# An antibody Fv against a bacterial cupin barrel

The target is a bacterial Cupin 2 conserved barrel domain protein: MTQESPQRPAQCAHISLSRARKALTEVTNGDISQRFATLFEHGTLKVELYEPVKADYQTPHRQDEAYIIIDGTGIFEMADERVPFAPGDFLFVAAGVPHRFTQFGESMTTWVIFYGPDGGEAA

The starting antibody Fv has these heavy and light variable domains: VH: EVQLVQSGAEVKKPGASVKVSCKASGYTATTYIIHWVRQAPGQGLEWIGGIFPPLNTIKYRQKFQGRVTMTADTSTSTVYMELSSLRSEDTAVYYCARVEIYDDPSGYLRRRYVWGQGTLVTVSS VL: DVQVTQSPSSLSASVGDRVTITCRSSQSPYIDGYIVEISWYLHKPGKAPQLLIYEESKRYSGVPDRFSGSGSGTDFTLTISSLQPEDFATYYCMQKYRGERTFGQGTKVEIK

Predicted structure:
């Protein structure tokens, strides 16, 4: 006879884009330097709305991350590669890989999803 | 101040394999890519492939697919390129090239390029 | 296999001349979000290649401003505005496309 260990109940969430944009505005409070708002956390999972203005100042992250582009077009640099991006695009960046949104004009907006252990998942 | 030192010249017979090493010394960035490029006598430069050691992500030029293997030993800061089933046309100087990638406080990704000294591989019957 | 064609194969020039080298990317099937990126290298016998221009027109650190790159789509150009004695070498374009790098066949710039 086996008995499973207690498990944390699954958490369900719904965060509309309009709520995410409002949260972003409230968190930045007019500061245009680096604009992001954390909207959801569960274990290693962290979900943000990110809206760089003029330039993308981010540094490499310790977790794997994904982007789902909401607004803006431009070039996404990842390691030694460059790809164009547009609304609706999905981008994945493994932990520790240098990456940068460039050539996006005044601003752009994207969902950012971080997950997994420091150093990223094993392949 | 990074330097790349490659293993010494090799003489091989057709059908054999060769494994060339590329060791980084000095202060190195943690995020980097190693490319391998060769030049046969009287020929131009030819890209063989590249490896991104942090993810063990590898891309080979299609021409070399199935004959080349790239590996990395991050504990010794050394990358290897092995070419099998050697032919006389594989006689060349083989170079490793390291592309270091780091953030610039101004908001740009910056790249630093460092080349090894080259390794002559001679394939003769 | 992705190809890039470079011209001319060689040229003779004098110090002070303006030199132009061209590089043409092969056409690919309809693009699935990929771009052609061109770099230019200088190579002298017995030395490792040296990067001159990346991302079509950006000069690498320490490269003199007499070197310039231009072009888009499938046609790209390296220009040396006033050739210097140290510029006699073989020049290569390198195309980066979908993770593959392909060198042109080279242009040897020789003393007239």
């Amino acid at each position: 006879m086996t008995q499973e260990s207690p498990q944390r109940p699954a958490q369900c969430a719904h965060i509309s884009l309009s709520r995410a944009r409002k949260a972003l505005t409230e968190v930045t409070n007019g500061d245009i330097s680096q604009r992001f708002a954390t909207l959801f956390e569960h274990g290693t999972l962290k979900v943000e709305l990110y809206e760089p203005v003029k330039a993308d100042y981010q540094t490499p992250h310790r977790q794997d991350e994904a982007y789902i582009i909401i607004d803006g077009t431009g070039i996404f640099e990842m390691a030694d590669e460059r790809v164009p991006f547009a609304p609706g695009d999905f981008l994945f960046v493994a932990a520790g890989v240098p990456h940068r949104f460039t050539q996006f004009g005044e601003s752009m907006t994207t969902w950012v999803i971080f997950y997994g252990p420091d150093g990223g998942e094993a392949a | 101040e990074v330097q790349l030192v490659q293993s010494g010249a090799e003489v091989k017979k057709p059908g054999a394999s060769v494994k060339v090493s590329c060791k980084a010394s000095g202060y190195t960035a943690t995020t980097y890519i190693i490319h391998w490029v060769r030049q046969a006598p009287g020929q131009g430069l030819e890209w063989i492939g590249g490896i991104f050691p942090p993810l063990n992500t590898i891309k080979y030029r299609q021409k070399f697919q199935g004959r080349v293997t790239m590996t990395a030993d991050t504990s010794t800061s050394t990358v290897y390129m092995e070419l099998s089933s050697l032919r006389s046309e594989d006689t060349a100087v083989y170079y490793c090239a390291r592309v270091e990638i780091y953030d610039d406080p101004s908001g740009y990704l910056r790249r630093r390029y460092v080349w090894g000294q080259g390794t002559l591989v001679t394939v003769s019957s | 296999d992705v190809q890039v064609t470079q011209s001319p194969s060689s040229l003779s020039a004098s110090v002070g001349d303006r030199v132009t080298i061209t590089c043409r990317s092969s056409q690919s099937p309809y693009i699935d979000g990929y771009i052609v990126e061109i770099s230019w290298y200088l190579h002298k016998p017995g030395k490792a290649p040296q990067l001159l221009i990346y991302e079509e027109s950006k000069r690498y650190s320490g490269v003199p401003d007499r070197f310039s790159g231009s072009g888009s789509g499938t046609d790209f150009t390296l220009t040396i505005s006033s050739l210097q004695p140290e510029d006699f070498a073989t020049y290569y374009c390198m195309q980066k496309y979908r993770g593959e790098r392909t060198f042109g066949q080279g242009t040897k710039v020789e003393i007239k």

Residues are numbered sequentially along each chain, not by an antibody convention. On one side of the site, the target presents a charged stretch containing Glu77, Asp80, Glu81 and Arg82. On the other lies a largely nonpolar patch of Pro60, Val97 and Pro98, bordered by His99 and Arg100. The heavy chain covers this patch, the light chain meets target Arg82, and both converge on target Asp80.

All structures and outcomes here are computed rather than measured, with each mutant judged by its predicted interface.

## 1. Heavy P105A and S106R

The mutant with heavy P105A and S106R greatly underperforms the starting design in silico. Both original residues only graze target Tyr57, yet the mutant cannot be placed reliably on the target. The contacts do not explain this, though the proline may help shape CDR-H3.

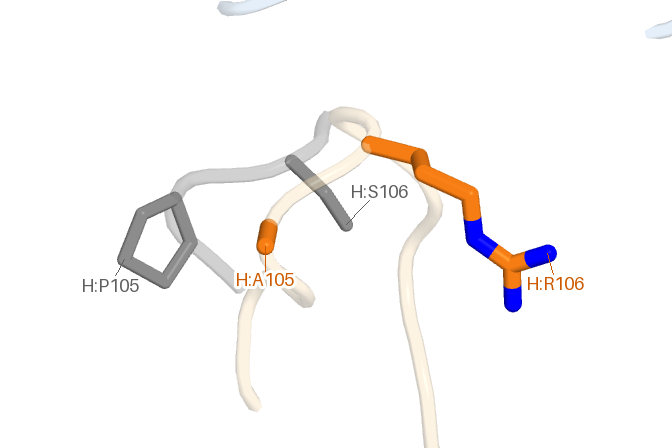
Heavy P105A and S106R, with old side chains gray and new ones orange; target residues, otherwise blue, are too distant to appear. The close-ups each come from a single predicted structure, whose polar contacts are dashed; a bond that most other predictions lack is treated as absent in the text.

## 2. Heavy G107E and L109F

With heavy G107E and L109F, the Fv underperforms the start by a wide margin. Heavy Leu109 originally nestles among target Glu77, Pro98, His99 and Arg100, while heavy Gly107 skims target Asp56, Tyr57 and Arg100. No dependable binding mode emerges, perhaps because the larger side chains crowd the loop.

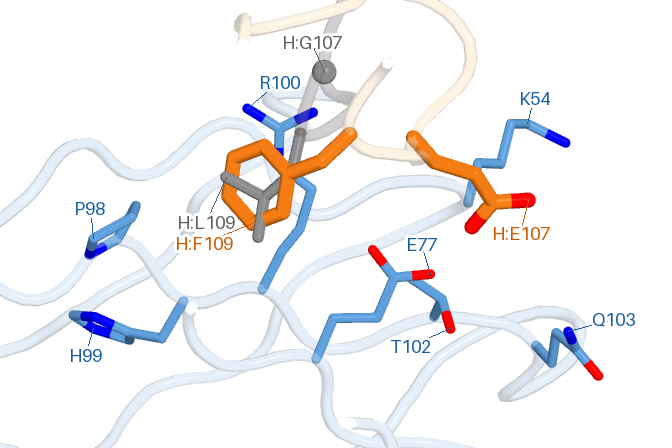
Heavy G107E and L109F, with target residues including Glu77, Pro98, His99 and Arg100.

## 3. Light K96G and R101N

Light K96G and R101N together underperform the start. Light Lys96 and Arg101 each form a salt bridge with target Asp80 and hydrogen-bond to its backbone, and the arginine also pairs with target Glu81. The mutant's placement is uncertain, plausibly because this acidic turn loses both positive partners at once.

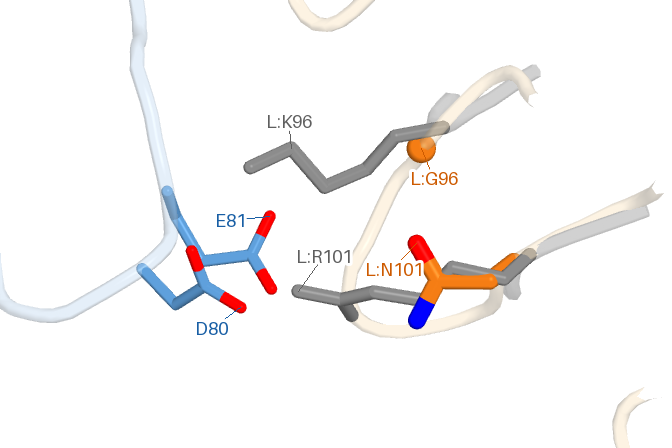
Light K96G and R101N beside target Asp80 and Glu81, with the mutant superimposed on the earlier pose.

## 4. Heavy T31Y and D103Y

The heavy T31Y and D103Y mutant outperforms the start in silico and becomes the best design so far. Heavy Tyr31 keeps the threonine's contact with target Pro98 and adds packing and backbone hydrogen bonds at target Gly96 and Val97. Heavy Tyr103 gives up a salt bridge to target Arg100, but spreads from target Pro60 onto Thr59 and Pro98 and hydrogen-bonds to the His99 backbone. Heavy Tyr108 now rests against target Arg100. Aromatic rings suit proline-rich surfaces, although either replacement could account for the gain.

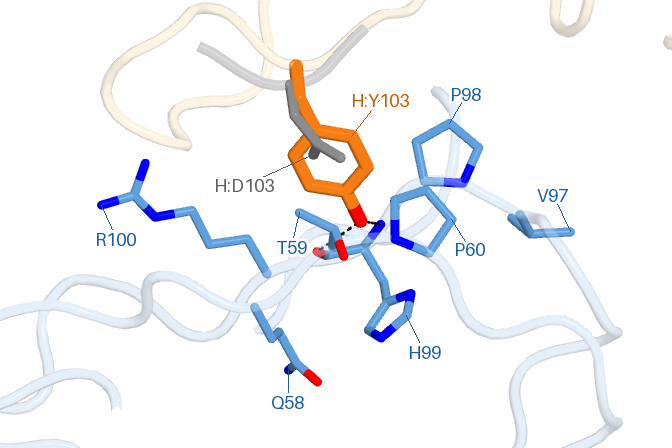
Heavy D103Y among target Thr59, Pro60, Pro98, His99 and Arg100.

## 5. Heavy I101L and L109I

Adding heavy I101L and L109I gives a mutant that underperforms the best design so far. Heavy residue 101 retains target Ala79 but loses Asp80 and Pro98. Heavy residue 109 loses target Glu77, and heavy Tyr108 leaves target Arg100. Since leucine and isoleucine are isomers, side-chain shape appears to matter here.

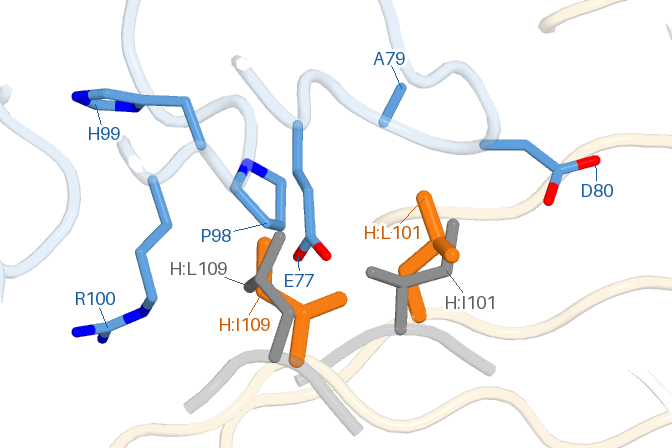
Heavy I101L and L109I near target Glu77, Ala79, Asp80 and Pro98.

## 6. Heavy Y31V and light K96V

Carrying heavy Y31V and light K96V, this mutant severely underperforms mutant 4. Valine can reproduce neither the hydrogen bonds from heavy Tyr31 to target Gly96 and Val97 nor the salt bridge from light Lys96 to target Asp80. No reliable complex is predicted, so the share of each replacement is unclear.

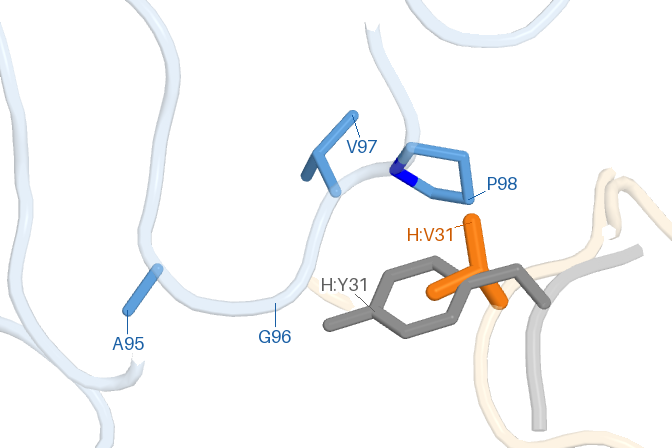
Heavy Y31V beside target Ala95, Gly96, Val97 and Pro98.

## 7. Heavy Y108W and L109Y

The combination of heavy Y108W and L109Y underperforms mutant 4 in silico. Heavy Trp108 only brushes target Arg100, against which the tyrosine lay. Heavy Tyr109 keeps the leucine's partners and adds a hydrogen bond to the target Ala79 backbone. Looser packing at the first position or excess bulk at the second may outweigh that bond.

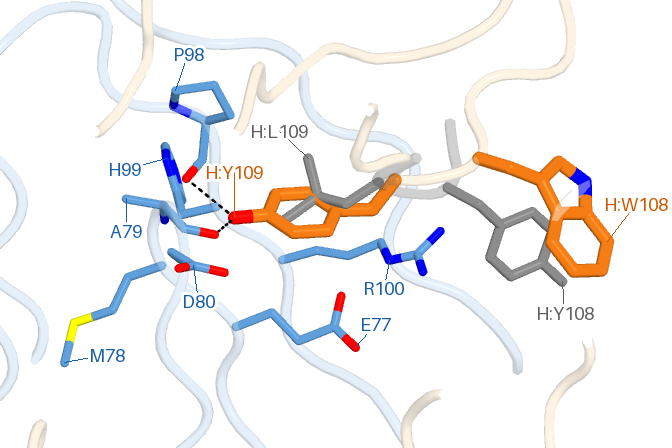
Heavy Y108W and L109Y with target Glu77, Ala79, Pro98, His99 and Arg100.

## 8. Light K96N and G99L

With light K96N and G99L, the Fv outperforms mutant 4, and both replacements are carried forward. Light Asn96 loses the lysine's bonds to target Asp80 and finds no lasting partner, while light Leu99, like the glycine, hardly reaches target Glu81. Elsewhere, light Tyr34 settles onto target Met78, Glu81 and Val83, although light Arg101 loses its bridge to target Glu81 and heavy Tyr103 leaves target Thr59. The benefit may therefore be indirect, arising from how the light-chain loops sit.

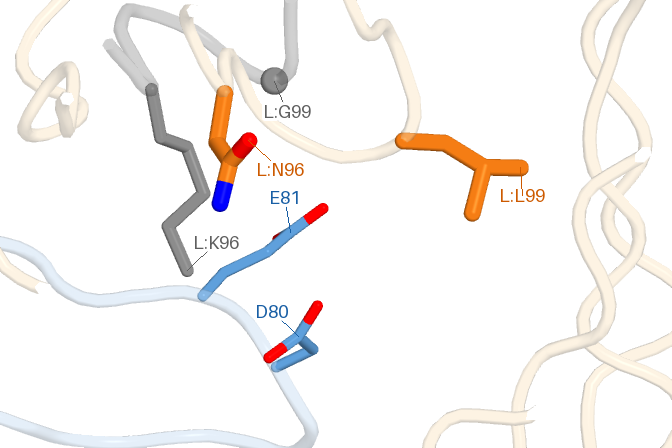
Light K96N and G99L near target Asp80 and Glu81.

## 9. Light Y34K and E55D

Light Y34K with E55D greatly underperforms mutant 8. Light Lys34 abandons target Met78, Glu81 and Val83 for Gln103. Light Asp55 still pairs with target Arg82 but no longer lies along it, and light Ile35 loses its backbone hydrogen bond to that arginine. CDR-L1 seems to slip from the target strand, possibly for want of an aromatic anchor.

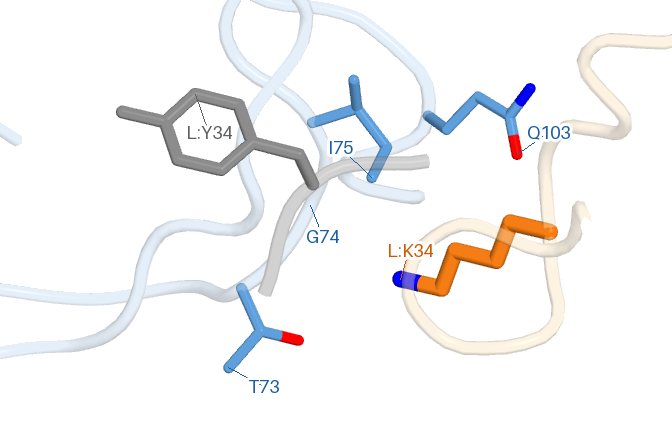
Light Y34K near target Thr73, Gly74, Ile75 and Gln103, with the old binder superimposed on the new pose.

## 10. Light Y34M and E37D

The mutant bearing light Y34M and E37D underperforms the best design so far. Light Met34 holds the nonpolar target residues Met78 and Val83 but loses Glu81. Light Asp37 preserves the salt bridge to target Arg82 without the glutamate's packing. Retaining hydrophobicity and charge is apparently insufficient when the side chains cover less surface.

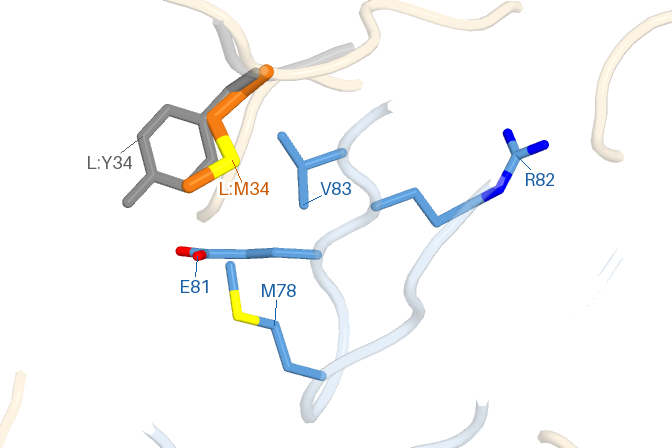
Light Y34M with target Met78, Glu81, Arg82 and Val83.

## 11. Heavy Y31T and P54L

Heavy Y31T and P54L together outperform mutant 8 in silico, giving a new best design so far. Restored heavy Thr31 touches only target Pro98, relinquishing Gly96 and Val97. Heavy Leu54 now covers target Val97, whereas the proline had no persistent contact. Heavy Tyr103 regains target Thr59, and heavy Arg111 trades its salt bridge with target Asp80 for packing and a backbone hydrogen bond. The nonpolar leucine contact plausibly compensates for the tyrosine, though the two effects are not separated.

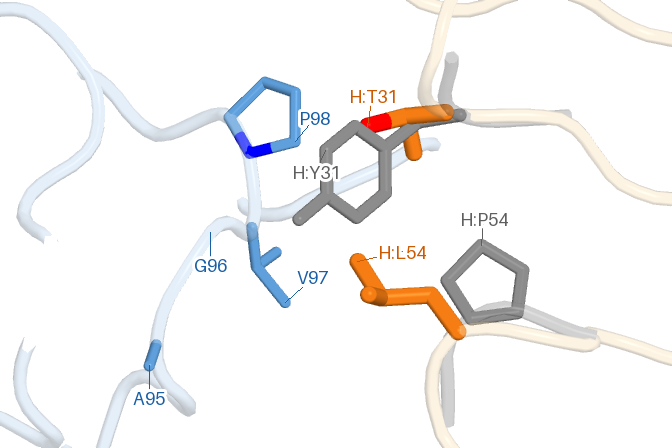
Heavy Y31T and P54L beside target Gly96, Val97 and Pro98.

## 12. Heavy I33R and L109V

Given heavy I33R and L109V, the design underperforms mutant 11. Heavy Arg33 adds salt bridges to target Asp80 and Glu81, where isoleucine simply leaned on Asp80. The smaller heavy Val109, however, loses target Glu77 and Arg100, while heavy Leu55 leaves target Val97 and heavy Arg111 loses its backbone hydrogen bond. The new charge pairs seem not to offset the poorer fit.

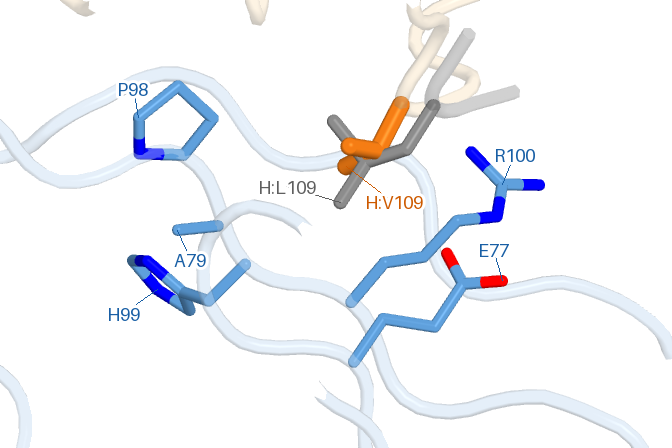
Heavy L109V among target Glu77, Pro98, His99 and Arg100.

## 13. Heavy S106Y and light E56D

Heavy S106Y with light E56D performs about as well as mutant 11 and is not retained. Heavy residue 106 remains at the fringe of target Tyr57 and Arg100. Light Asp56 loses the glutamate's salt bridge to target Arg82, while heavy Arg111 regains one with target Asp80. These changes may be minor or may cancel.

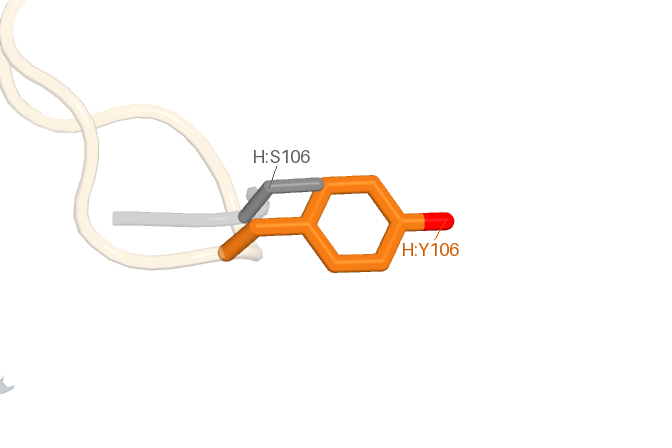
Heavy S106Y, with no target residue near enough to be drawn.

## 14. Heavy Y103T and L109E

The heavy Y103T and L109E mutant underperforms mutant 11 by a large margin. Heavy Thr103 scarcely reaches target Thr59 and Pro60 and loses Pro98 and His99. Heavy Glu109 hydrogen-bonds to the target His99 backbone but sheds most of the leucine's packing and brings negative charge close to target Glu77. Repulsion and lost nonpolar contact may both contribute.

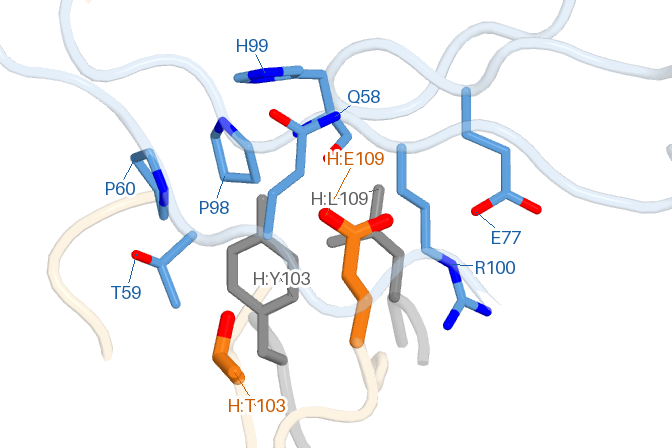
Heavy Y103T and L109E with target Thr59, Pro60, Glu77, Pro98 and His99.

## 15. Heavy R111K and light Y30V

Heavy R111K and light Y30V leave the design roughly level with mutant 11, which remains the reference. Heavy Lys111 stays against target Asp80, with a salt bridge in place of the arginine's backbone hydrogen bond. Light Val30 largely withdraws from target Pro84, suggesting that this contact is of secondary importance.

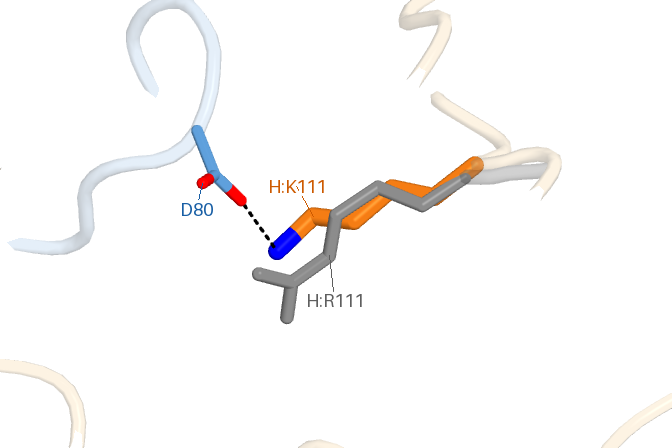
Heavy R111K beside target Asp80.

## 16. Heavy Y103F and light L99T

With heavy Y103F and light L99T, the Fv approximately matches mutant 11 in silico, and neither replacement is kept. Heavy Phe103 loses target Thr59 and the hydrogen bond to His99, but keeps Pro60 and Pro98 and reaches Arg100. Light residue 99 remains marginal to target Glu81. At heavy 103, the ring probably matters more than the hydroxyl.

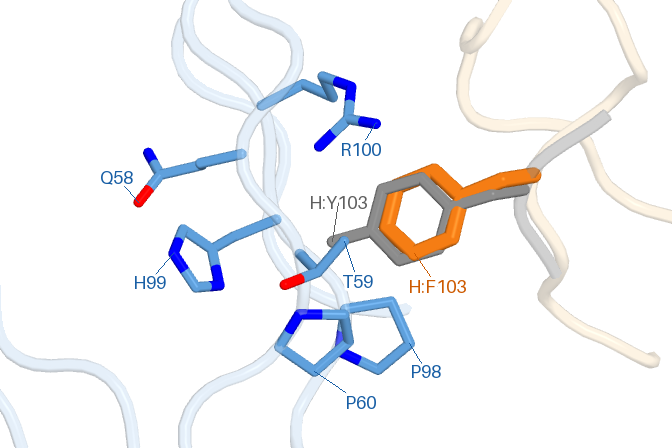
Heavy Y103F among target Thr59, Pro60, Pro98, His99 and Arg100.

## What the target wants from a binder

The best design overall is mutant 11: VH: EVQLVQSGAEVKKPGASVKVSCKASGYTATTYIIHWVRQAPGQGLEWIGGIFPLLNTIKYRQKFQGRVTMTADTSTSTVYMELSSLRSEDTAVYYCARVEIYYDPSGYLRRRYVWGQGTLVTVSS VL: DVQVTQSPSSLSASVGDRVTITCRSSQSPYIDGYIVEISWYLHKPGKAPQLLIYEESKRYSGVPDRFSGSGSGTDFTLTISSLQPEDFATYYCMQNYRLERTFGQGTKVEIK

It differs from the start by heavy P54L and D103Y and light K96N and G99L. It far outperforms the start in silico, and its interface is predicted with confidence.

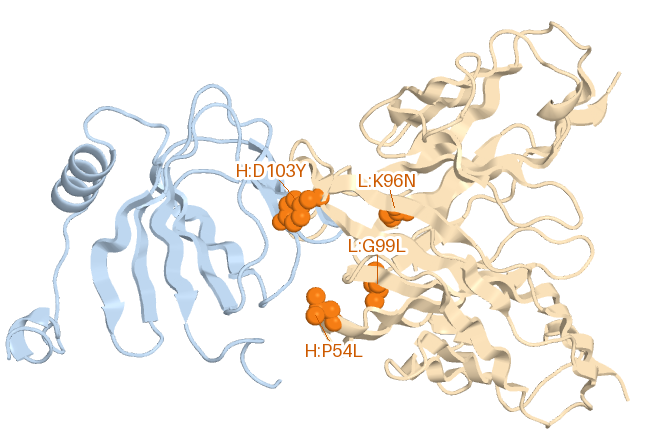
The final complex, with the target pale blue, the binder pale orange and side chains that differ from the start as orange spheres.

On the nonpolar patch, the predictions favor an aromatic ring at heavy 103 over target Pro60 and Pro98, and leucines at heavy 54 and 55 against target Val97. In that setting, threonine suffices at heavy 31. They also favor the aliphatic shapes of heavy Ile101 and Leu109 around target Pro98. Every mutant replacing that leucine underperforms, although each carries a second replacement.

Along the charged stretch, they favor light Tyr34 across target Met78, Glu81 and Val83, with the light Ile35 backbone paired to the target strand. Target Arg82 is best met by glutamates at light 37 and 55, long enough to pack as well as pair. Target Asp80 suits basic neighbors such as light Arg101 and arginine or lysine at heavy 111, though light 96 need not be charged.

The predictions argue against placing an acid at heavy 109 beside target Glu77, stripping both light-chain cations from target Asp80, or sacrificing close packing for extra salt bridges. Heavy Pro105 and Gly107 also merit caution, since they may hold CDR-H3 in shape.